A site made largely of nonpolar side chains and exposed loop backbone poses a double problem: a binder must cover the greasy surface while supplying hydrogen bonds to any peptide groups it takes out of water. The AlpA family phage regulatory protein from Psychrobacter presented such a site to a nanobody. No experiments stand behind the structures or binding outcomes described here; all were computed.

Target sequence: MLPSQDTEHTHIENSDVVTNYLPHQGMSRAKDILPFLPFGRTTLHEWSQNGRFPASIKLSPTMVAWRNADVIEWLENHSNPVNNAQEIINE

Starting nanobody: QWQLVESGGGLVQAGGSLRLSCTASGFTSTAIWEGWYRQTAGNEREWVAFILSNGPTYYADSVKGRFTISRDNAKNTVYLQMNSLKPEDTAVYYCAALFRGRGGHSWGQGTPVTVSS

Backbone model:
């Protein structure tokens, strides 16, 4: 197999950044999504509550999760210049 | 195959400035985001600043107004300009990036920064 062909795969499968590790269908807890985020647990929860990151879903009184599709979309939208032009706020 | 290499750390007096650099070497896929973390002895690594591939920048409250993250795509390099340094900024600084197709973000080896009073 050619190693150089694995750096940029142009096939539509696996076009999402993280779909091999976060299936598009399903939900994940904080520990499973944090490795893909540029911030930590405190910011994850704050931004989920203030709209800067997808809202969590309550699974029980003490357990929250995020839809994998929402996390993937957030990562892809922030890699898209049009979506982030509106978020010029001093964070 | 690829790696993140930090440089620019060192010893500086309080009130001084340093500029850290992080260069991705080898061939690289498109990064989704790049950022800087820091770690003091006995503590967990904390994020400092990050820049998204489409340009927006974000900063931890403790560094807002003093640190600036920027990117030079021609050099495949991300910078952290650190101004008005305080002894509390003393840490090992790590470059981090999330590349497409990875199971999580990748780290550099770290560059120590010491701010003396």
């Amino acid at each position: 197999m050619l190693p150089s062909q694995d750096t940029e795969h142009t096939h539509i499968e696996n076009s999402d950044v993280v779909t091999n590790y976060l299936p598009h269908q399903g939900m994940s807890r904080a520990k499973d999504i944090l490795p893909f985020l540029p911030f930590g647990r405190t910011t994850l929860h704050e931004w989920s509550q203030n709209g800067r990151f997808p809202a969590s879903i309550k699974l029980s009184p003490t357990m929250v999760a995020w839809r994998n599709a929402d996390v993937i979309e957030w990562l892809e939208n922030h890699s898209n210049p049009v979506n982030n032009a509106q978020e010029i706020i001093n964070e | 195959q690829w790696q993140l290499v930090e440089s620019g750390g060192g010893l500086v007096q309080a009130g001084g400035s340093l500029r850290l650099s992080c260069t991705a070497s080898g061939f690289t896929s498109t990064a989704i985001w790049e950022g800087w973390y820091r770690q003091t002895a006995g503590n967990e690594r904390e994020w400092v600043a990050f820049i998204l591939s489409n340009g927006p920048t974000y900063y931890a409250d403790s560094v807002k107004g003093r640190f600036t993250i920027s990117r030079d795509n021609a050099k495949n390099t991300v910078y952290l300009q650190m101004n008005s340094l305080k002894p509390e900024d003393t840490a090992v600084y790590y470059c981090a990036a999330l590349f497409r197709g990875r199971g999580g973000h990748s780290w550099g080896q770290g560059t120590p920064v010491t701010v003396s009073s």

Residues were numbered sequentially along each chain, not by an antibody scheme. In the starting model, all three binding loops (CDR1, CDR2 and CDR3) and part of the framework met the target segment from Pro35 to Phe39, with further contacts around target Trp47 and Leu75. Each variant was built on the best design so far, called the template.

The first variant carried asparagine in place of Thr30, which had no steady target contact, and tryptophan in place of Phe50, a CDR2 residue resting against target Pro38, Phe39 and Trp47. Predicted binding versus the template was far weaker, and the variant was discarded. No reliable pose emerged. The larger indole may have crowded the space occupied by phenylalanine, although the mutations were not separated.

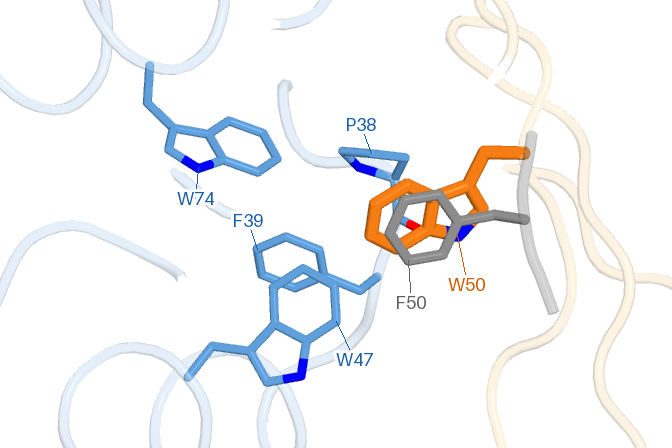
Tryptophan in place of Phe50 near target Pro38, Phe39 and Trp47, with the old side chain gray, the new one orange and target residues blue. Dashes in these pictures mark polar contacts in a single prediction; some don't hold up in repeat predictions, and the text doesn't count them.

Next came threonine in place of Pro56 in CDR2 and glutamate in place of Gly101 in CDR3. The proline had grazed target Asn84, and the glycine target Val17 and Tyr21. Modelled binding improved, and this variant became the template. Thr56 made no steady contact and Glu101 only brushed Val17, but the pose shifted and binder Arg100 gained a backbone hydrogen bond with Val17. That bond may have outweighed a new approach between like charges, binder Lys64 and target Arg52.

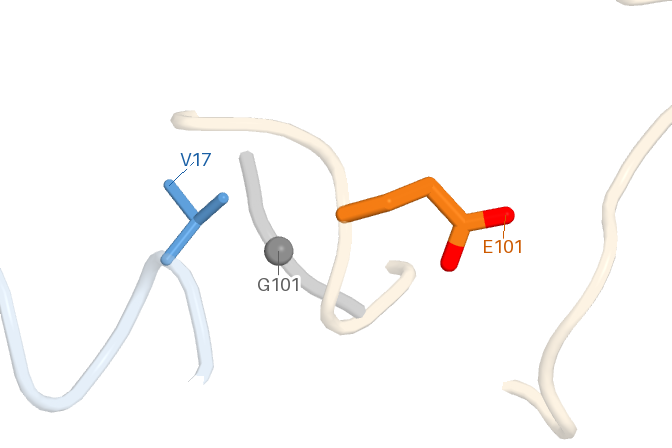
Glutamate in place of Gly101, beside target Val17.

Leucine in place of Ile32 was paired with phenylalanine in place of Tyr58; the original residues lay against target Leu75 and Trp47, respectively. The computed interaction was essentially unaffected, and the template was retained. Both contacts persisted, and Leu32 also reached target Glu76, suggesting that these conservative exchanges preserved the nonpolar fit.

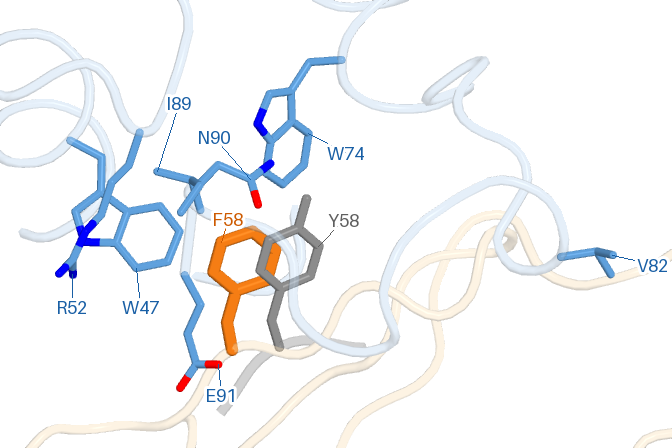
Phenylalanine in place of Tyr58, with target Trp47, Arg52 and Trp74.

Another variant had aspartate in place of Trp33 and serine in place of Leu52. In CDR1, Trp33 had covered target Phe36, Leu37 and Pro38 and hydrogen-bonded to the Phe36 backbone, while Leu52 had leaned on target Trp74. The pair was predicted to weaken binding greatly and was dropped. The complex could not be modelled with confidence, plausibly because small polar groups had replaced nonpolar bulk.

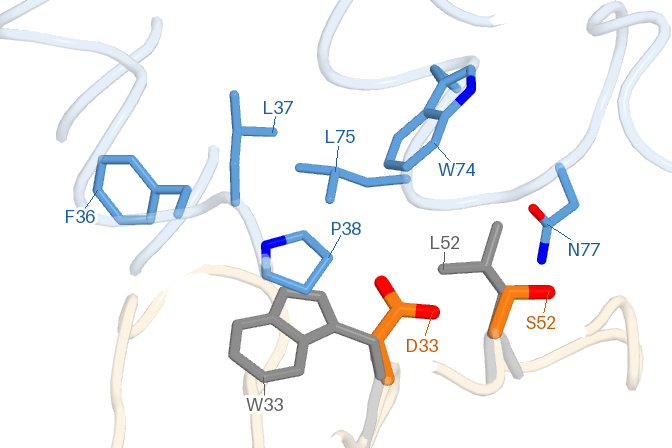
Aspartate in place of Trp33 and serine in place of Leu52, overlaid on the template pose near target Phe36, Pro38 and Trp74.

Aspartate in place of Trp33 was also combined with tryptophan in place of His105, a CDR3 residue that touched target Pro35 and hydrogen-bonded to the backbone of Pro35 and Leu37. In the predictions, this binder fell far short of the template and was set aside. No dependable pose was found. Either mutation could have disrupted the hold on this stretch of target backbone.

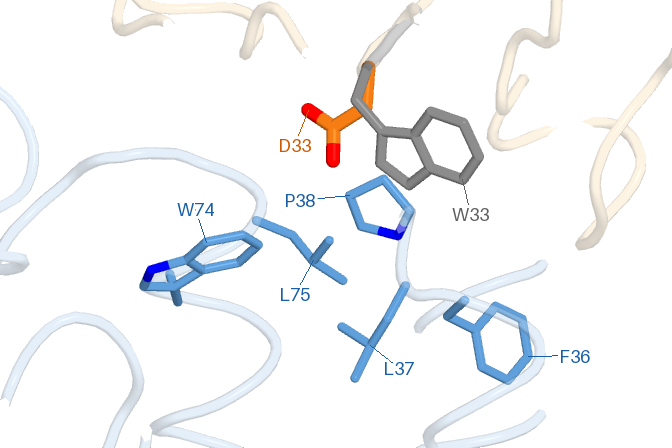
Aspartate in place of Trp33, overlaid on the template pose near target Phe36, Leu37 and Pro38.

Leucine in place of Ile32, beside target Leu75, was then joined by lysine in place of His105, beside target Pro35 and Leu37. Together they made the nanobody a better predicted binder, and both entered the template. Lys105 kept the histidine's partners, added a hydrogen bond to the target Leu34 backbone and paired its own backbone with Pro35. Leu32 stayed on Leu75, which binder Leu98 now also reached. A flexible chain ending in an ammonium group suits clustered carbonyl oxygens, a plausible source of the gain, though lysine was not tested alone.

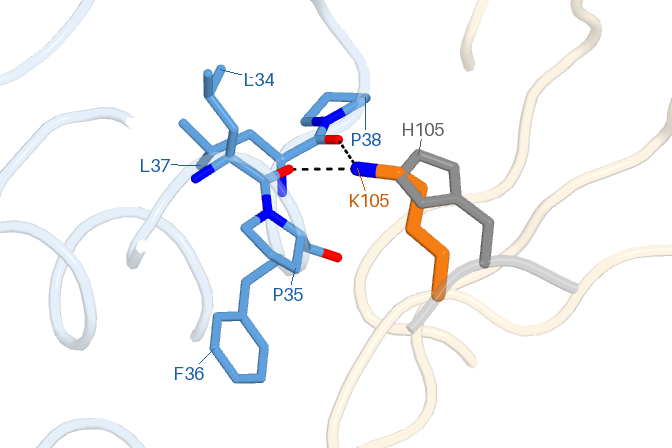
Lysine in place of His105, alongside target Leu34 through Pro38.

The following variant had valine in place of Phe50 and valine in place of Gly103. The phenyl ring had spanned target Pro38, Phe39 and Trp47, whereas the glycine had skimmed target Val17, Tyr21 and Phe36. Against the template, computed binding was weaker, so neither was kept. In a shifted pose, Val50 retained only Pro38, Val103 grazed Tyr21, and binder Arg100 lost its packing against target Glu76. Valine was probably too short to fill the ring's space, although position 103 may have contributed.

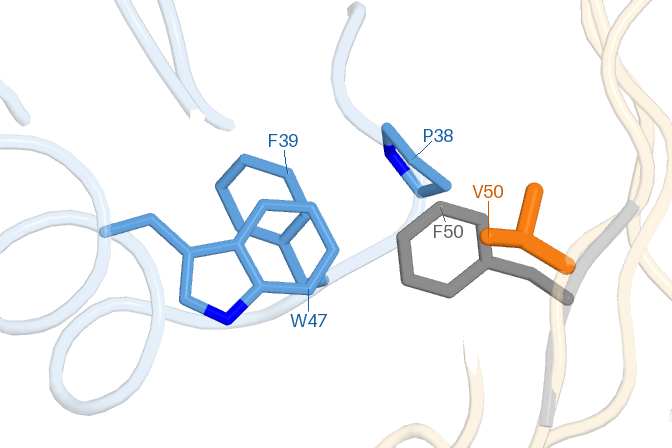
Valine in place of Phe50, facing target Pro38, Phe39 and Trp47.

Valine in place of Thr57, which lacked steady contacts, accompanied phenylalanine in place of Lys105, which bonded to the backbone of target Leu34, Pro35 and Leu37. Predicted binding deteriorated sharply, and the template stood. Phe105 still touched Pro35, but the hydrogen bonds vanished. As the binder moved, its Leu98 left target Leu75 and its Leu52 met target Asn77. The phenyl ring's lack of a hydrogen-bond donor offered a likely explanation.

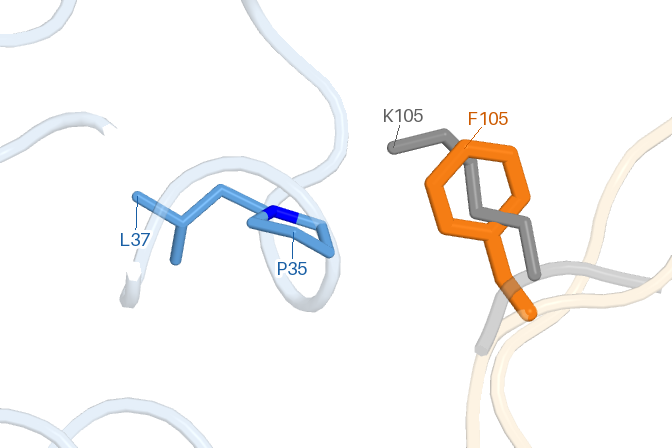
Phenylalanine in place of Lys105 near target Pro35 and Leu37, with the template overlaid on the new pose.

Isoleucine in place of Trp33 was tested alone, at the position covering target Phe36 through Pro38. The modelled interaction suffered severely, and the mutation was rejected. Although no trustworthy pose was available, the result suggested that hydrophobicity was insufficient here: isoleucine lacks both the broad face and the NH group of an indole.

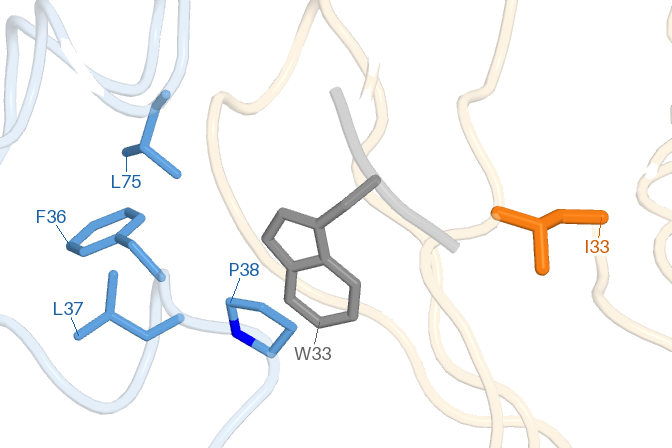
Isoleucine in place of Trp33, overlaid on the template pose near target Phe36, Leu37, Pro38 and Leu75.

Valine in place of Arg102 altered a CDR3 residue in glancing contact with target Val17 and Val18. It was predicted to strengthen binding and was carried forward. Val102 lightly touched the same residues and also target Phe36. A compact nonpolar group may have suited these neighbors better than a charge, but such slight contacts did not establish the cause.

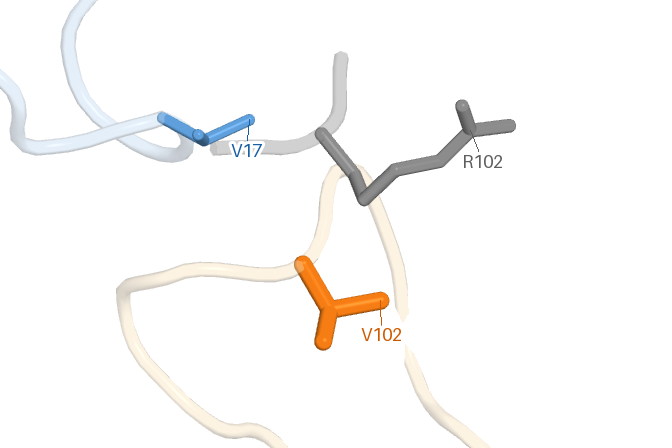
Valine in place of Arg102, beside target Val17.

Lysine in place of Gly55 came with tryptophan in place of Gly104. The former glycine had no steady partner, and the latter brushed target Pro35 and Phe36. This binder was expected to underperform the template and was not retained. Neither side chain found a new partner, and in the altered pose binder Arg100 lost its packing against target Asp16 and its backbone bonds with Val17 and Val18. Replacing glycine may have disturbed the loop shape supporting those contacts.

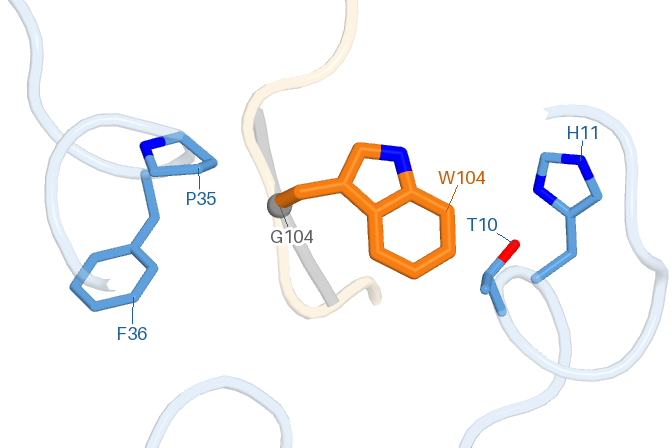
Tryptophan in place of Gly104 near target Pro35 and Phe36, with the template overlaid on the new pose.

Serine in place of Asn54 was combined with glycine in place of Glu101, a reversion. Asn54 had lightly touched target Asn77, Ser79 and Asn84, and Glu101 target Val17. The result was a poorer predicted binder than the template, which was kept. Ser54 settled against Asn77, but binder Arg100 lost the same contacts with target Asp16, Val17 and Val18, and binder Lys64 neared target Arg52. Because the Val17 bond had first appeared alongside Glu101, the glutamate may have helped position Arg100.

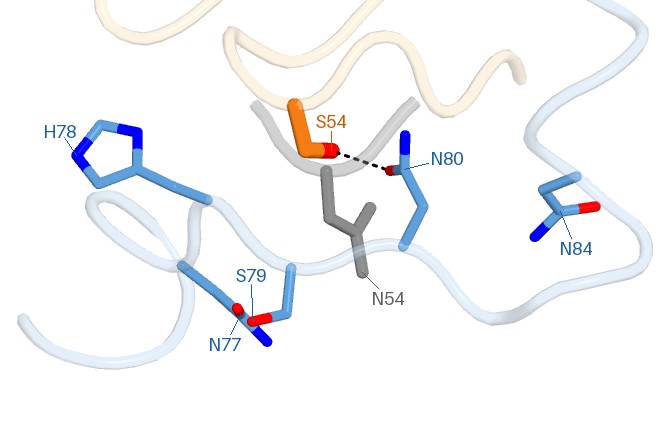
Serine in place of Asn54, with target Asn77, Ser79 and Asn84.

Tryptophan in place of Lys105 singly replaced the residue bonded to the backbone of target Leu34, Pro35 and Leu37. Computed binding was much weaker than the template's, and lysine stayed. No convincing pose resulted. Tryptophan has a donor, but its rigid bulk presumably could not reach the carbonyls as lysine or the smaller histidine had.

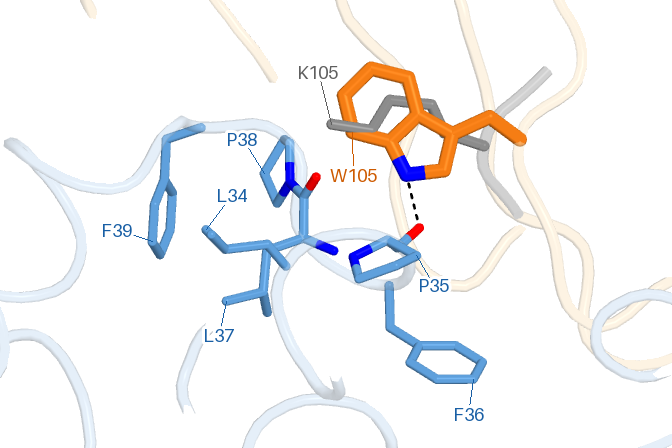
Tryptophan in place of Lys105, alongside target Leu34 through Phe39.

The next mutations were valine in place of Tyr58, which lay on target Trp47, and asparagine in place of Arg100. The arginine had formed salt bridges with target Asp16 and Glu76 and backbone bonds with Val17 and Val18. Modelled binding deteriorated greatly, and both were discarded. Val58 still met its partner, but Asn100 held no steady contact. The pose shifted, breaking the hydrogen bond from binder Trp47 to target Thr43. A short neutral amide probably could not bridge the acidic residues.

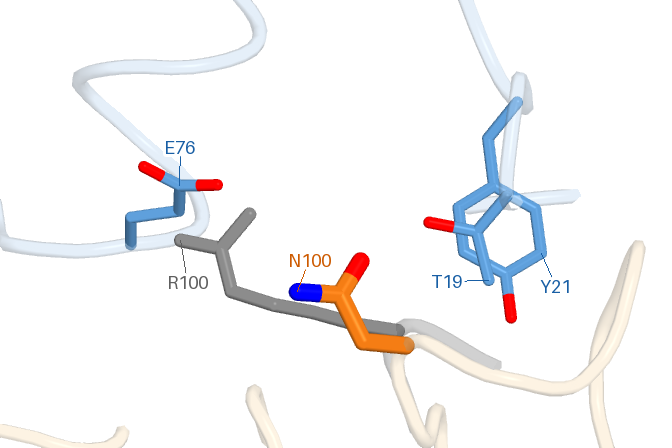
Asparagine in place of Arg100 near target Thr19, Tyr21 and Glu76, with the template overlaid on the new pose.

Leucine in place of Trp33 again changed only the residue covering target Phe36 through Pro38. The predicted interaction suffered heavily, leaving the template unchanged. Leu33 reached only Pro38 and made no hydrogen bond. The repositioned binder gained some packing elsewhere but lost bonds to target Thr43 and Val17. As with isoleucine, an aliphatic chain apparently could not stand in for the indole.

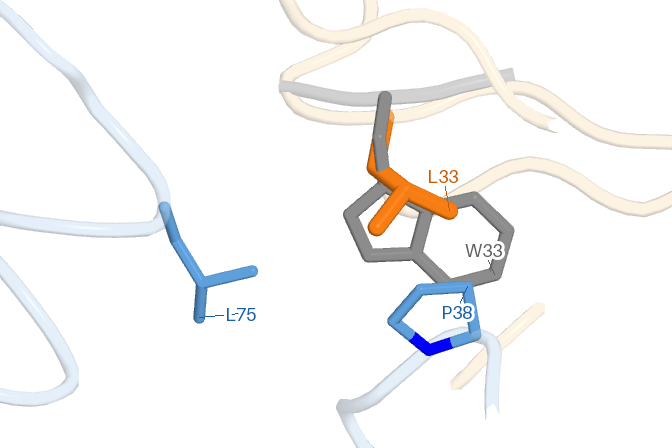
Leucine in place of Trp33 near target Pro38 and Leu75, with the template overlaid on the new pose.

Lysine in place of Leu52 was paired with glycine in place of Leu98. Leu52 by then only grazed target Trp74, while Leu98 in CDR3 rested against target Phe36 and Leu75. The combination was predicted to weaken binding and was not adopted. Lys52 hydrogen-bonded to the Trp74 backbone and to target Asn77, but Gly98 had no steady contact. In the shifted pose, binder Trp33 no longer packed against Phe36, and Arg100 lost its bond to target Val17. New polar contacts seemingly failed to repay the lost nonpolar packing.

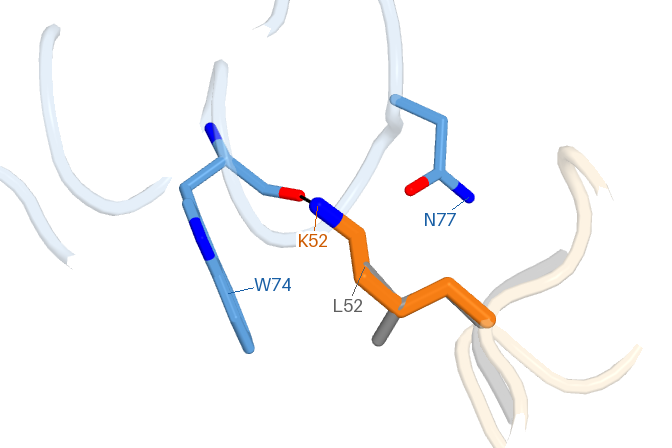
Lysine in place of Leu52, with target Trp74 and Asn77.

Alanine in place of Leu98 and threonine in place of Arg100 changed, respectively, the residue against target Phe36 and Leu75 and the one bridging target Asp16 and Glu76. This binder was computed to trail the template by a wide margin and was dropped. The pose moved, with Ala98 merely brushing Phe36 and Thr100 lying against target Tyr21. Lost salt bridges and reduced packing probably both mattered, in unknown proportion.

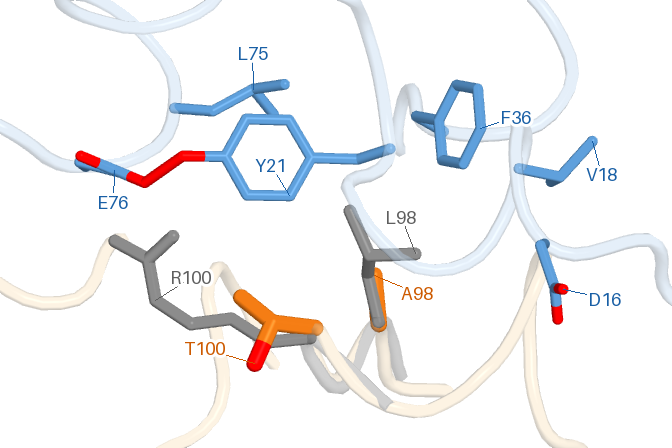
Alanine in place of Leu98 and threonine in place of Arg100, with target Asp16, Tyr21, Phe36, Leu75 and Glu76.

Tyrosine in place of Trp33, over target Phe36 through Pro38, came with threonine in place of Ser53, which skimmed target Glu76. Relative to the template, this made a poorer predicted binder, and neither mutation was kept. Tyr33 covered the same segment, reached target Leu75 and bonded to the backbone of Phe36 and Leu37, while Thr53 grazed target His78. However, the pose shifted, and binder Arg100 and Lys105 lost packing against target Asp16 and Pro35, respectively. The phenol may have imitated the indole locally at a cost to the fit elsewhere.

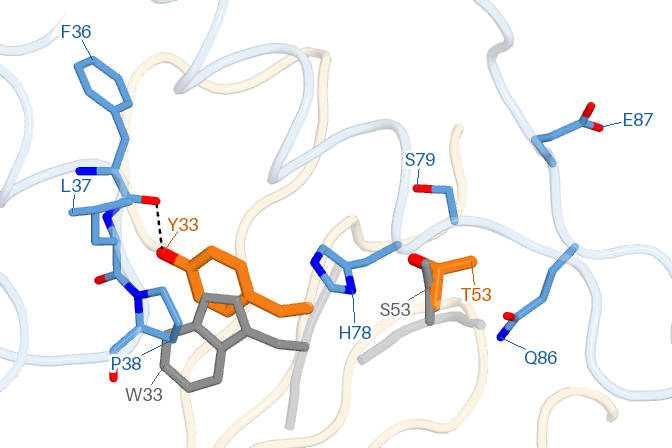
Tyrosine in place of Trp33 and threonine in place of Ser53, with target Phe36, Leu37, Pro38 and His78.

The best design overall was the template carrying Leu32, Thr56, Glu101, Val102 and Lys105. It was predicted to bind far better than the starting nanobody, and its interface was modelled with moderate confidence.

Final nanobody: QWQLVESGGGLVQAGGSLRLSCTASGFTSTALWEGWYRQTAGNEREWVAFILSNGTTYYADSVKGRFTISRDNAKNTVYLQMNSLKPEDTAVYYCAALFREVGGKSWGQGTPVTVSS

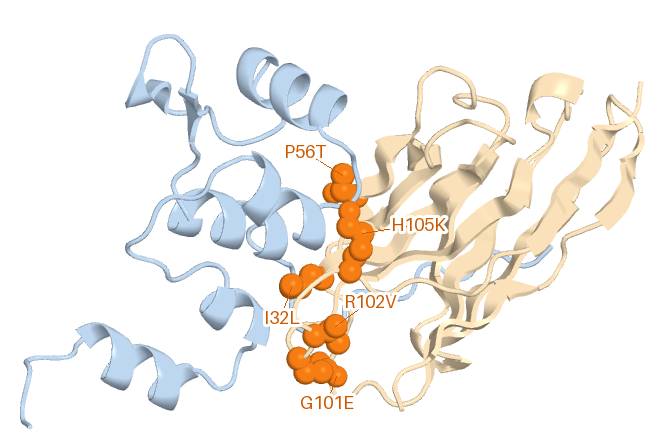
The final complex, with the target pale blue, the binder pale orange and side chains that differ from the start as orange spheres.

Overall, the predictions favored a binder that covered target Leu34 through Phe39 while hydrogen-bonding to the backbone there. They preferred tryptophan at binder position 33, offering a broad ring with a donor, and lysine at 105, offering a flexible charged donor. Phenylalanine at 50 and leucine at 98 supplied fitted nonpolar packing, supported by an aliphatic residue at 32 and an aromatic one at 58. The binder's framework residues Tyr37 and Trp47 added hydrogen bonds but were never varied. Arginine at 100 linked target Asp16 and Glu76, and the best surrounding loop had glutamate at 101, valine at 102 and glycines at 103 and 104.

The clearest things to avoid, on the evidence of single mutations, were aliphatic residues at 33 and tryptophan at 105. Paired mutations argued less directly against aspartate or tyrosine at 33, phenylalanine at 105, resizing position 50, shortening 98, removing the long positive side chain at 100 or enlarging the CDR3 glycines. Added peripheral contacts did not rescue predicted binding when the central ones were disturbed.